# Nanobody substitutions against a nuclear transport factor 2 family protein

The target, a nuclear transport factor 2 family protein from Actinomycetes: MAETATEDTRQCARRYFEAWTTGDTATAGAALHPDFQFSAGDMQIDGRDAFLSAGAFPRDAVVTMVAEAYEGGVAFQMYDATLDGRTARIVEQLAVKDGLIVRSTFVTDMASFLALTGR

The starting nanobody, numbered sequentially along its chain: EVQLVESGGGLVQAGGSLRLSCVASGIDSNGNWAAWYRQPPGNERDWVATIFANKPYYADSVKGRFTVSRDNAKNTLYLQMNSLEPEDTATYYCWDGKHDIWGQGTLVTVSS

The two are predicted to dock like this:
């Protein structure tokens, strides 16, 4: 039972990662619960639609999974985003409930991440 | 269609101040992810400041001297630049994260 919940979480989180990193915004959005909450430090976006309208991840950045871990309804995905030789390392904690992602906690050096939007 | 138009650039002496404006026109623009970049003559475009989800972020080189802000009623992003230095000389561009579009730029020249 615990292994099945962890596997369901892994599949959900991996589908979400593959969808948004390949630009499949319909599949990525469908993975999020309508009440989805996003946080980065003390900044927070409440609601799936508000999150999806906030802007795209840098679309030309190459995203590479560095490490991942799953336990019960929680996923941790560590990945690097690289554009023009600049890299930001991100860790996202995803909470999954009933097959949908209900929360993301986004951890990175925000100045380094935001600098990736320039060329 | 969404367009971004920068204004407020010009020639200023070192130690002076300028305020740049970026007016967005179009019905789908929002200010949740908007930024200023600059391109010094002969160099790559560099990040200057961002508003993301109503919180400002700054490059180290401008922190404490520049302030980014937004007036949602006017659909305008601002960059207040104080204590300007010759190294701030650049064409300044605004950027909208939702649509990944750029303005045409406004030139700032800081003389010693």
């Amino acid at each position: 039972m615990a292994e099945t919940a962890t596997e369901d979480t892994r599949q959900c989180a991996r589908r979400y990662f593959e969808a948004w990193t390949t630009g499949d915004t319909a599949t990525a959005g469908a993975a999020l619960h309508p009440d989805f909450q996003f946080s980065a430090g003390d900044m927070q976006i409440d609601g799936r639609d508000a999150f999806l309208s906030a802007g795209a991840f840098p679309r030309d950045a190459v995203v590479t999974m560095v490490a991942e871990a799953y336990e019960g309804g929680v996923a941790f995905q560590m990945y690097d985003a690289t554009l023009d030789g600049r890299t930001a390392r991100i860790v996202e904690q995803l909470a999954v409930k009933d097959g949908l992602i209900v929360r993301s906690t986004f951890v990175t050096d925000m100045a380094s991440f935001l600098a990736l939007t320039g060329r | 269609e969404v367009q971004l138009v920068e204004s407020g650039g010009g020639l200023v002496q070192a130690g002076g101040s300028l305020r740049l404006s970026c007016v967005a026109s179009g019905i789908d623009s929002n200010g949740n992810w908007a930024a200023w970049y600059r391109q010094p003559p002969g160099n790559e475009r560099d990040w200057v400041a961002t508003i993301f989800a109503n919180k400002p972020y700054y490059a180290d080189s401008v922190k404490g001297r520049f302030t980014v802000s937004r007036d949602n009623a006017k659909n305008t992003l601002y960059l207040q630049m104080n204590s300007l230095e010759p190294e701030d000389t650049a064409t300044y561009y605004c950027w909208d994260g939702k649509h990944d579009i750029w303005g045409q730029g406004t030139l700032v020249t800081v003389s010693s």

All structures and binding outcomes here are computed, and none is measured.

## CDR2 and CDR1

How does predicted affinity compare if the starting binder carries T50D + F52H?

Result: It is far lower, and the binder has no reliable pose. In CDR2, T50 rests against the target's L114 and F52 against its M43. Charged or polar replacements probably suit these greasy partners poorly.

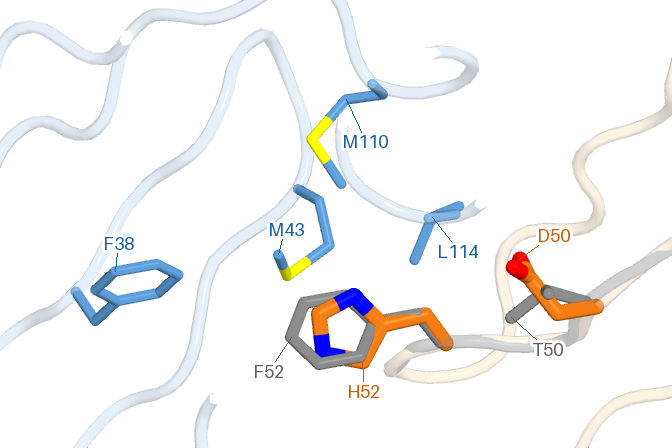
T50D + F52H overlaid on the baseline pose near target M43 and L114, with old side chains gray, new ones orange and target residues blue. Throughout, dashed lines are the polar contacts of just the one model drawn; the discussion ignores those that don't recur across predictions.

Is W33P + N54G a good idea for binding?

Result: No, predicted binding drops sharply and the pose becomes uncertain. In CDR1, W33 covers target G55, A56 and T117, while CDR2's N54 has no steady contact. Proline removes the ring and restricts the backbone, which may distort the loop.

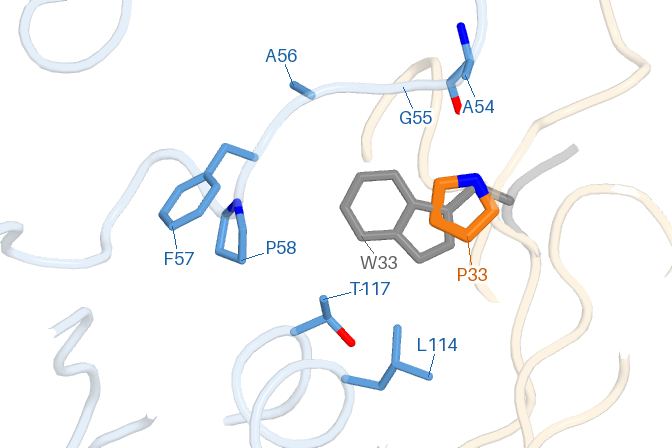
W33P overlaid on the baseline pose near target G55, A56 and T117.

What should we anticipate from G31S + N54G?

Result: A clear predicted improvement, making this candidate the baseline. Neither position steadily touches the target before or after, but binder W33 gains target F113 and binder K55 gains target M43. The effect may be indirect, through loop shape. Since N54G is tolerated here, proline is the likelier cause of the previous loss.

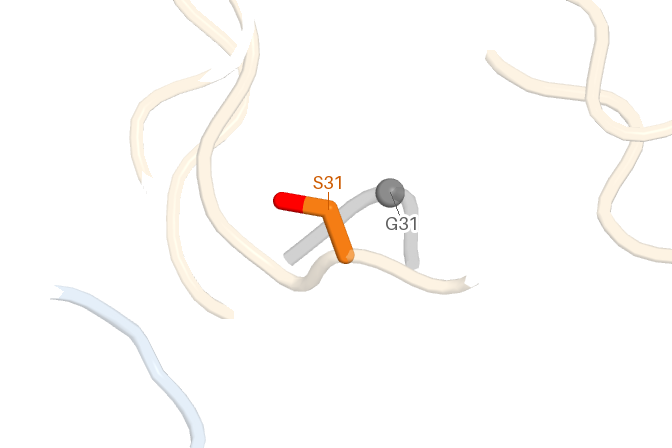
G31S, with no target residue close enough to draw.

Does W33L + H99Y weaken binding?

Result: Yes, greatly, in the prediction, and no dependable pose remains. W33 lies across target G55, A56, F113, L114 and T117, an area leucine cannot fully cover. H99 in CDR3 has no steady partner, but either substitution could be responsible.

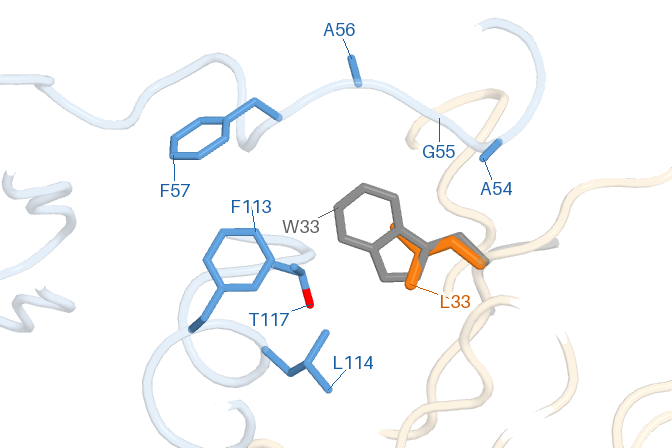
W33L overlaid on the baseline pose near target A56, F113, L114 and T117.

Where does K55L + Y57L land relative to the baseline?

Result: Far below it in predicted binding, with no settled pose. In CDR2, K55 forms a salt bridge with target D42, and Y57 lies against target M110 and L114. Leucine supplies neither the charge nor the broad ring, and either loss may matter.

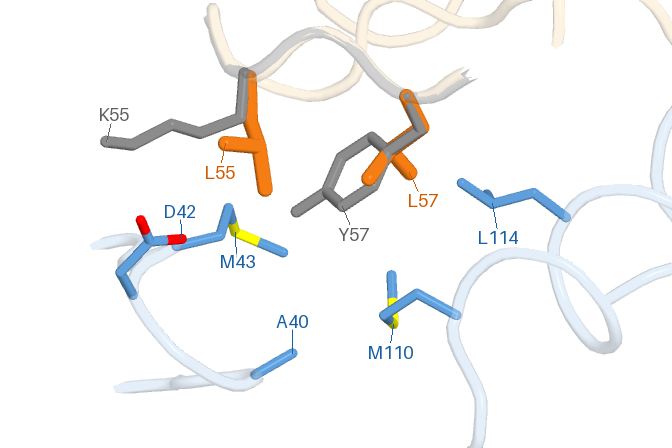
K55L + Y57L overlaid on the baseline pose near target D42, M43, M110 and L114.

Should I worry that N32K + W33I might wreck binding?

Result: Yes, binding is predicted to worsen greatly, and the binder's placement is unclear. N32 touches target A54, next to the patch under W33. Lysine may bring an unpaired charge to a largely nonpolar surface, just as isoleucine shrinks the side chain beside it.

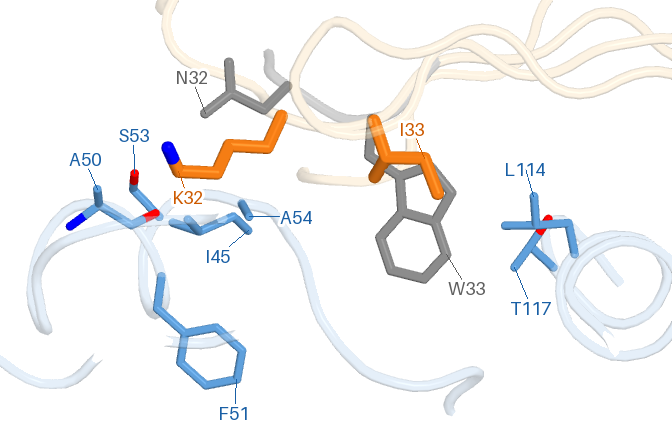
N32K + W33I overlaid on the baseline pose near target I45, A50, A54 and L114.

## CDR3 and the neighboring loops

Imagine the baseline with only Y57D + D100E changed. How does its affinity compare?

Result: Predicted affinity is much lower, without a trustworthy pose. CDR3's D100 only grazes target R59 in this baseline, and glutamate keeps its charge. The likelier problem is replacing Y57 with an acid against the hydrophobic target residues M110 and L114.

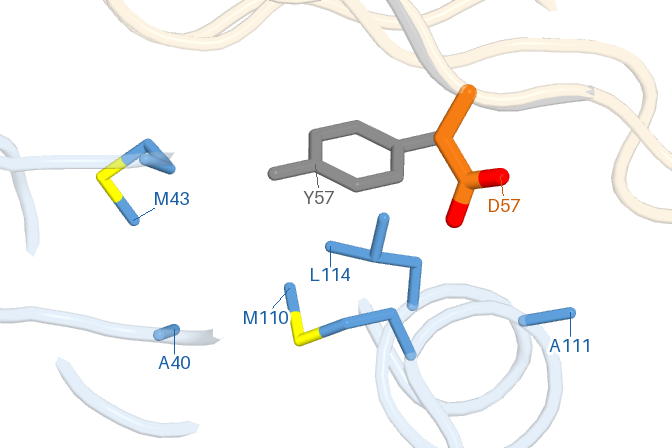
Y57D overlaid on the baseline pose near target M110 and L114.

Is A53E + G97V good or bad for binding?

Result: Bad, with a steep predicted drop and an uncertain pose. A53 in CDR2 nestles against target M43 and I45, where a long, charged glutamate probably fits poorly. Valine could also crowd CDR3 where G97 skims target G55 and A56.

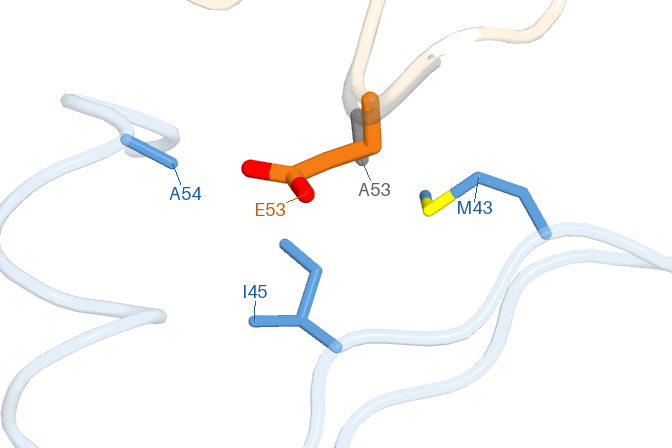
A53E near target M43, I45 and A54.

What happens to binding with K98R + D100N?

Result: A large decline is predicted, and the pose is no longer reliable. Binder K98 only brushes target S53 and G55, and D100 brushes target R59. Losing the negative charge near R59 may hurt, but such light contacts do not explain so large a fall.

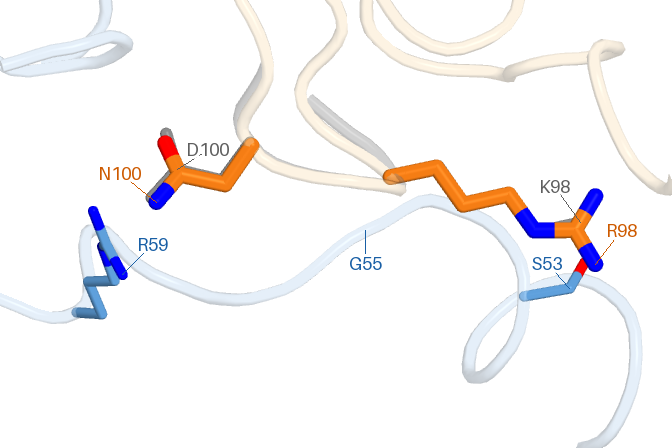
K98R + D100N overlaid on the baseline pose near target S53, G55 and R59.

Does Y57F + K98L weaken binding?

Result: Yes, the model predicts much weaker binding and finds no firm pose. Phenylalanine keeps the ring that meets target M110 and L114, dropping only the hydroxyl. Leucine removes a charge near target S53. The contacts do not reveal which matters.

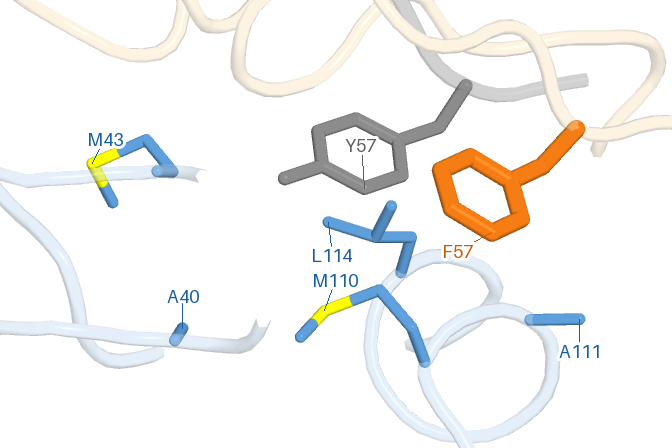
Y57F near target M110, A111 and L114.

How does N32I + W95H rank against the baseline?

Result: Far below it in predicted binding, with the pose in doubt. W95, at the base of CDR3, presses on target T117 and G118, and the smaller, more polar histidine may not fill that space. Isoleucine also alters the contact with target A54, so the cause is unresolved.

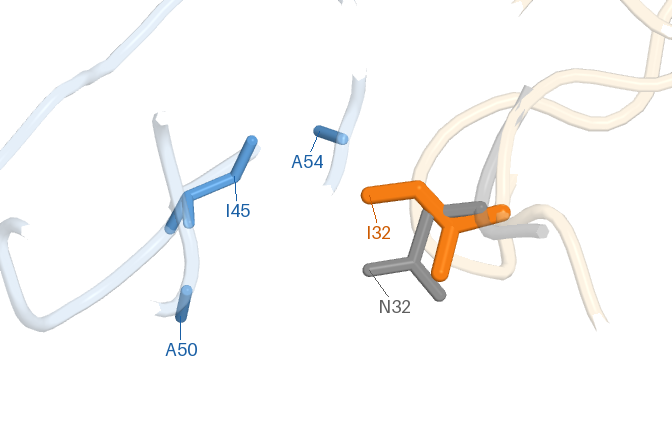
N32I near target I45, A50 and A54.

Is W33P + H99Y a reason to worry?

Result: Yes, predicted binding is far worse, and no convincing pose emerges. Proline again replaces the ring spanning target A56 and L114, and may strain CDR1. H99 has no steady contact to lose, although H99Y also appears in an earlier weak candidate.

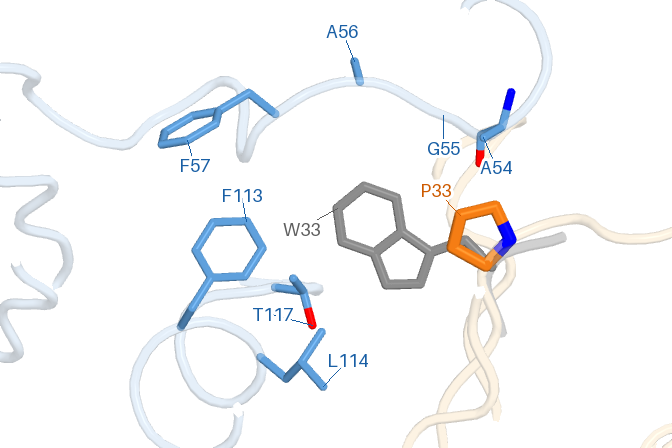
W33P overlaid on the baseline pose near target A56, F113, L114 and T117.

How does affinity compare if the only difference is K98R + D100W?

Result: It is predicted to be far lower, with no secure placement. A bulky tryptophan replaces the acid near target R59, and arginine enlarges the side chain near target S53. Both K98R candidates also remove that acid, so the effects cannot be separated.

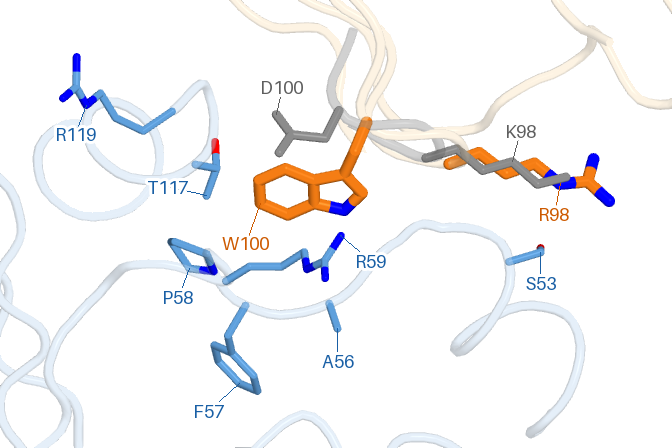
K98R + D100W near target S53, R59 and R119.

## The hydrophobic contacts of CDR2 and CDR1

Is F52Y + Y57W a good move?

Result: No, predicted binding falls a long way and the pose is unresolved. Binder F52 sits against target M43 and I45, and Y57 against target M110 and L114. Both stay aromatic, but an added hydroxyl and a larger ring may overcrowd these nonpolar sites.

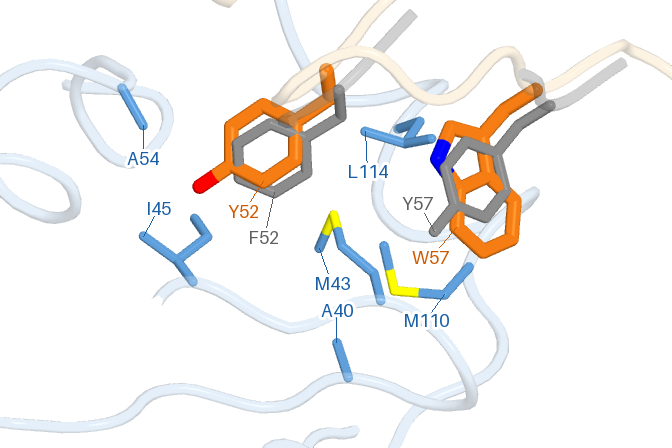
F52Y + Y57W near target M43, I45, M110 and L114.

What outcome should we expect from N32L + W33L?

Result: A large predicted improvement, and this candidate becomes the baseline. Position 32 trades target A54 for I45 and A50, nonpolar partners well suited to leucine. L33 keeps only target A56 from the tryptophan's patch.

Binder F52 now also reaches target A56. Framework Y37 gives up target T117 and gains hydrogen bonds to the backbone of target A115 and G118. The smaller residue at 33 may let the binder settle differently while L32 supplies new packing. W33L fares badly alongside H99Y, so its effect may depend on its partner, and neither leucine earns the credit alone.

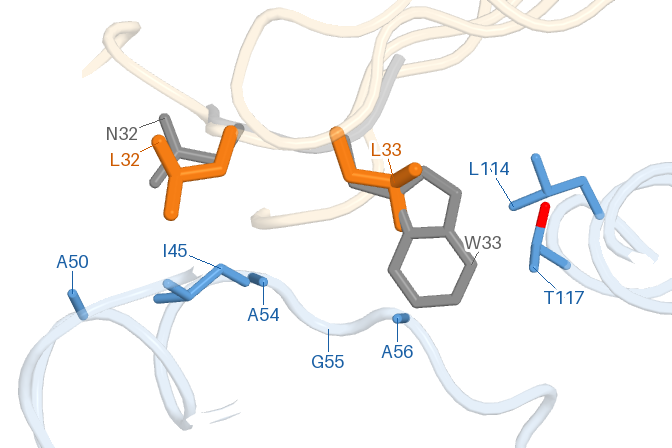
N32L + W33L near target I45, A50, A56 and L114.

Does K55H + Y57F weaken binding?

Result: Yes, by a wide predicted margin. H55 still touches target D42 and M43, and F57 still meets target M110 and L114. However, the salt bridge to D42 disappears, as does binder Y37's hydrogen bond to the L114 backbone. Histidine, shorter and mostly neutral, probably substitutes poorly for lysine, though the lost tyrosine hydroxyl may also count.

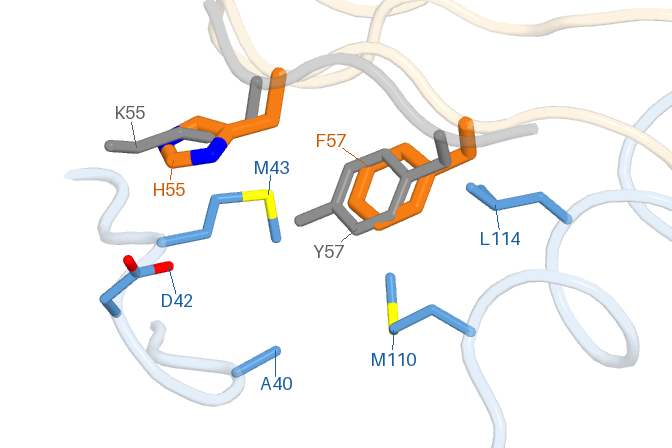
K55H + Y57F near target D42, M43, M110 and L114.

Where does L32V + G97D fall relative to the baseline?

Result: Far below it in predicted binding. The shorter valine touches target A54 instead of I45 and A50, and D97 only grazes target A54, G55, A56 and R59. Binder Y37 loses its hydrogen bonds to the target's L114 and A115 backbone, and F52 loses target F38. Leucine's reach probably matters, though the aspartate may also disturb the fit.

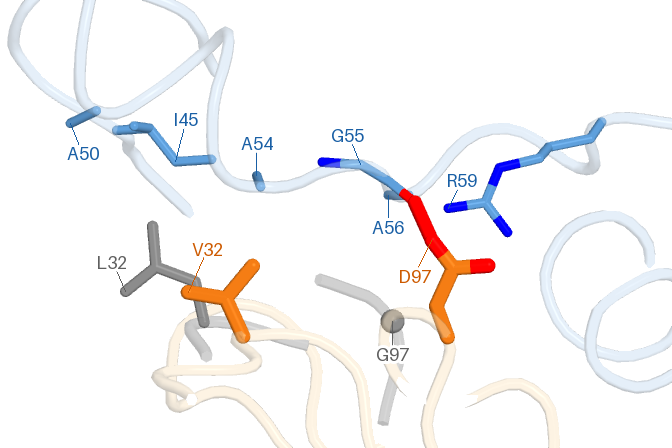
L32V + G97D near target I45, A50, A54 and R59.

## What the target wants

The best design carries G31S + N32L + W33L + N54G. Its modelled interface is confident, and its predicted binding is far better than the starting nanobody's.

Its sequence: EVQLVESGGGLVQAGGSLRLSCVASGIDSNSLLAAWYRQPPGNERDWVATIFAGKPYYADSVKGRFTVSRDNAKNTLYLQMNSLEPEDTATYYCWDGKHDIWGQGTLVTVSS

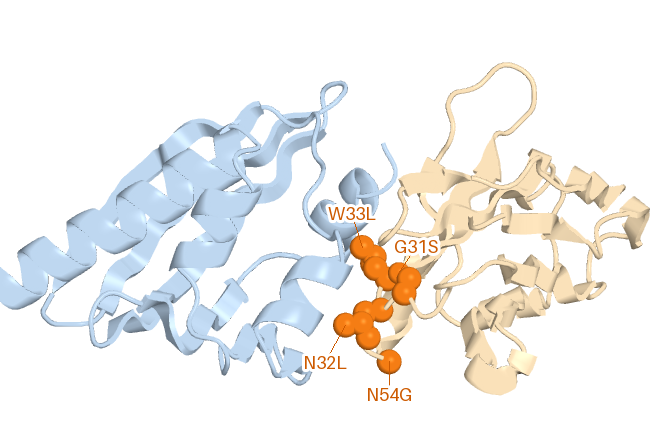
The final complex, with the target pale blue, the binder pale orange and side chains that differ from the start as orange spheres.

The predictions favor close nonpolar packing in two areas. Around the target's strand residues M43 and I45, they favor binder F52 and a small A53, with L32 reaching I45 and A50 and L33 on neighboring A56. Along the target helix bearing M110, L114 and T117, they favor the aromatic W47, Y57 and W95, with T50 against L114.

The favored polar contacts are a salt bridge from binder K55 to target D42 and hydrogen bonds from binder Y37 to the backbone of target L114, A115 and G118.

The predictions argue against charges facing the hydrophobic patches, proline at binder position 33, enlarging F52 and Y57 together, and giving up K55's charge. Every candidate that changes Y57 or CDR3 also fares poorly. Because all substitutions come in pairs, these preferences for individual positions remain inferences.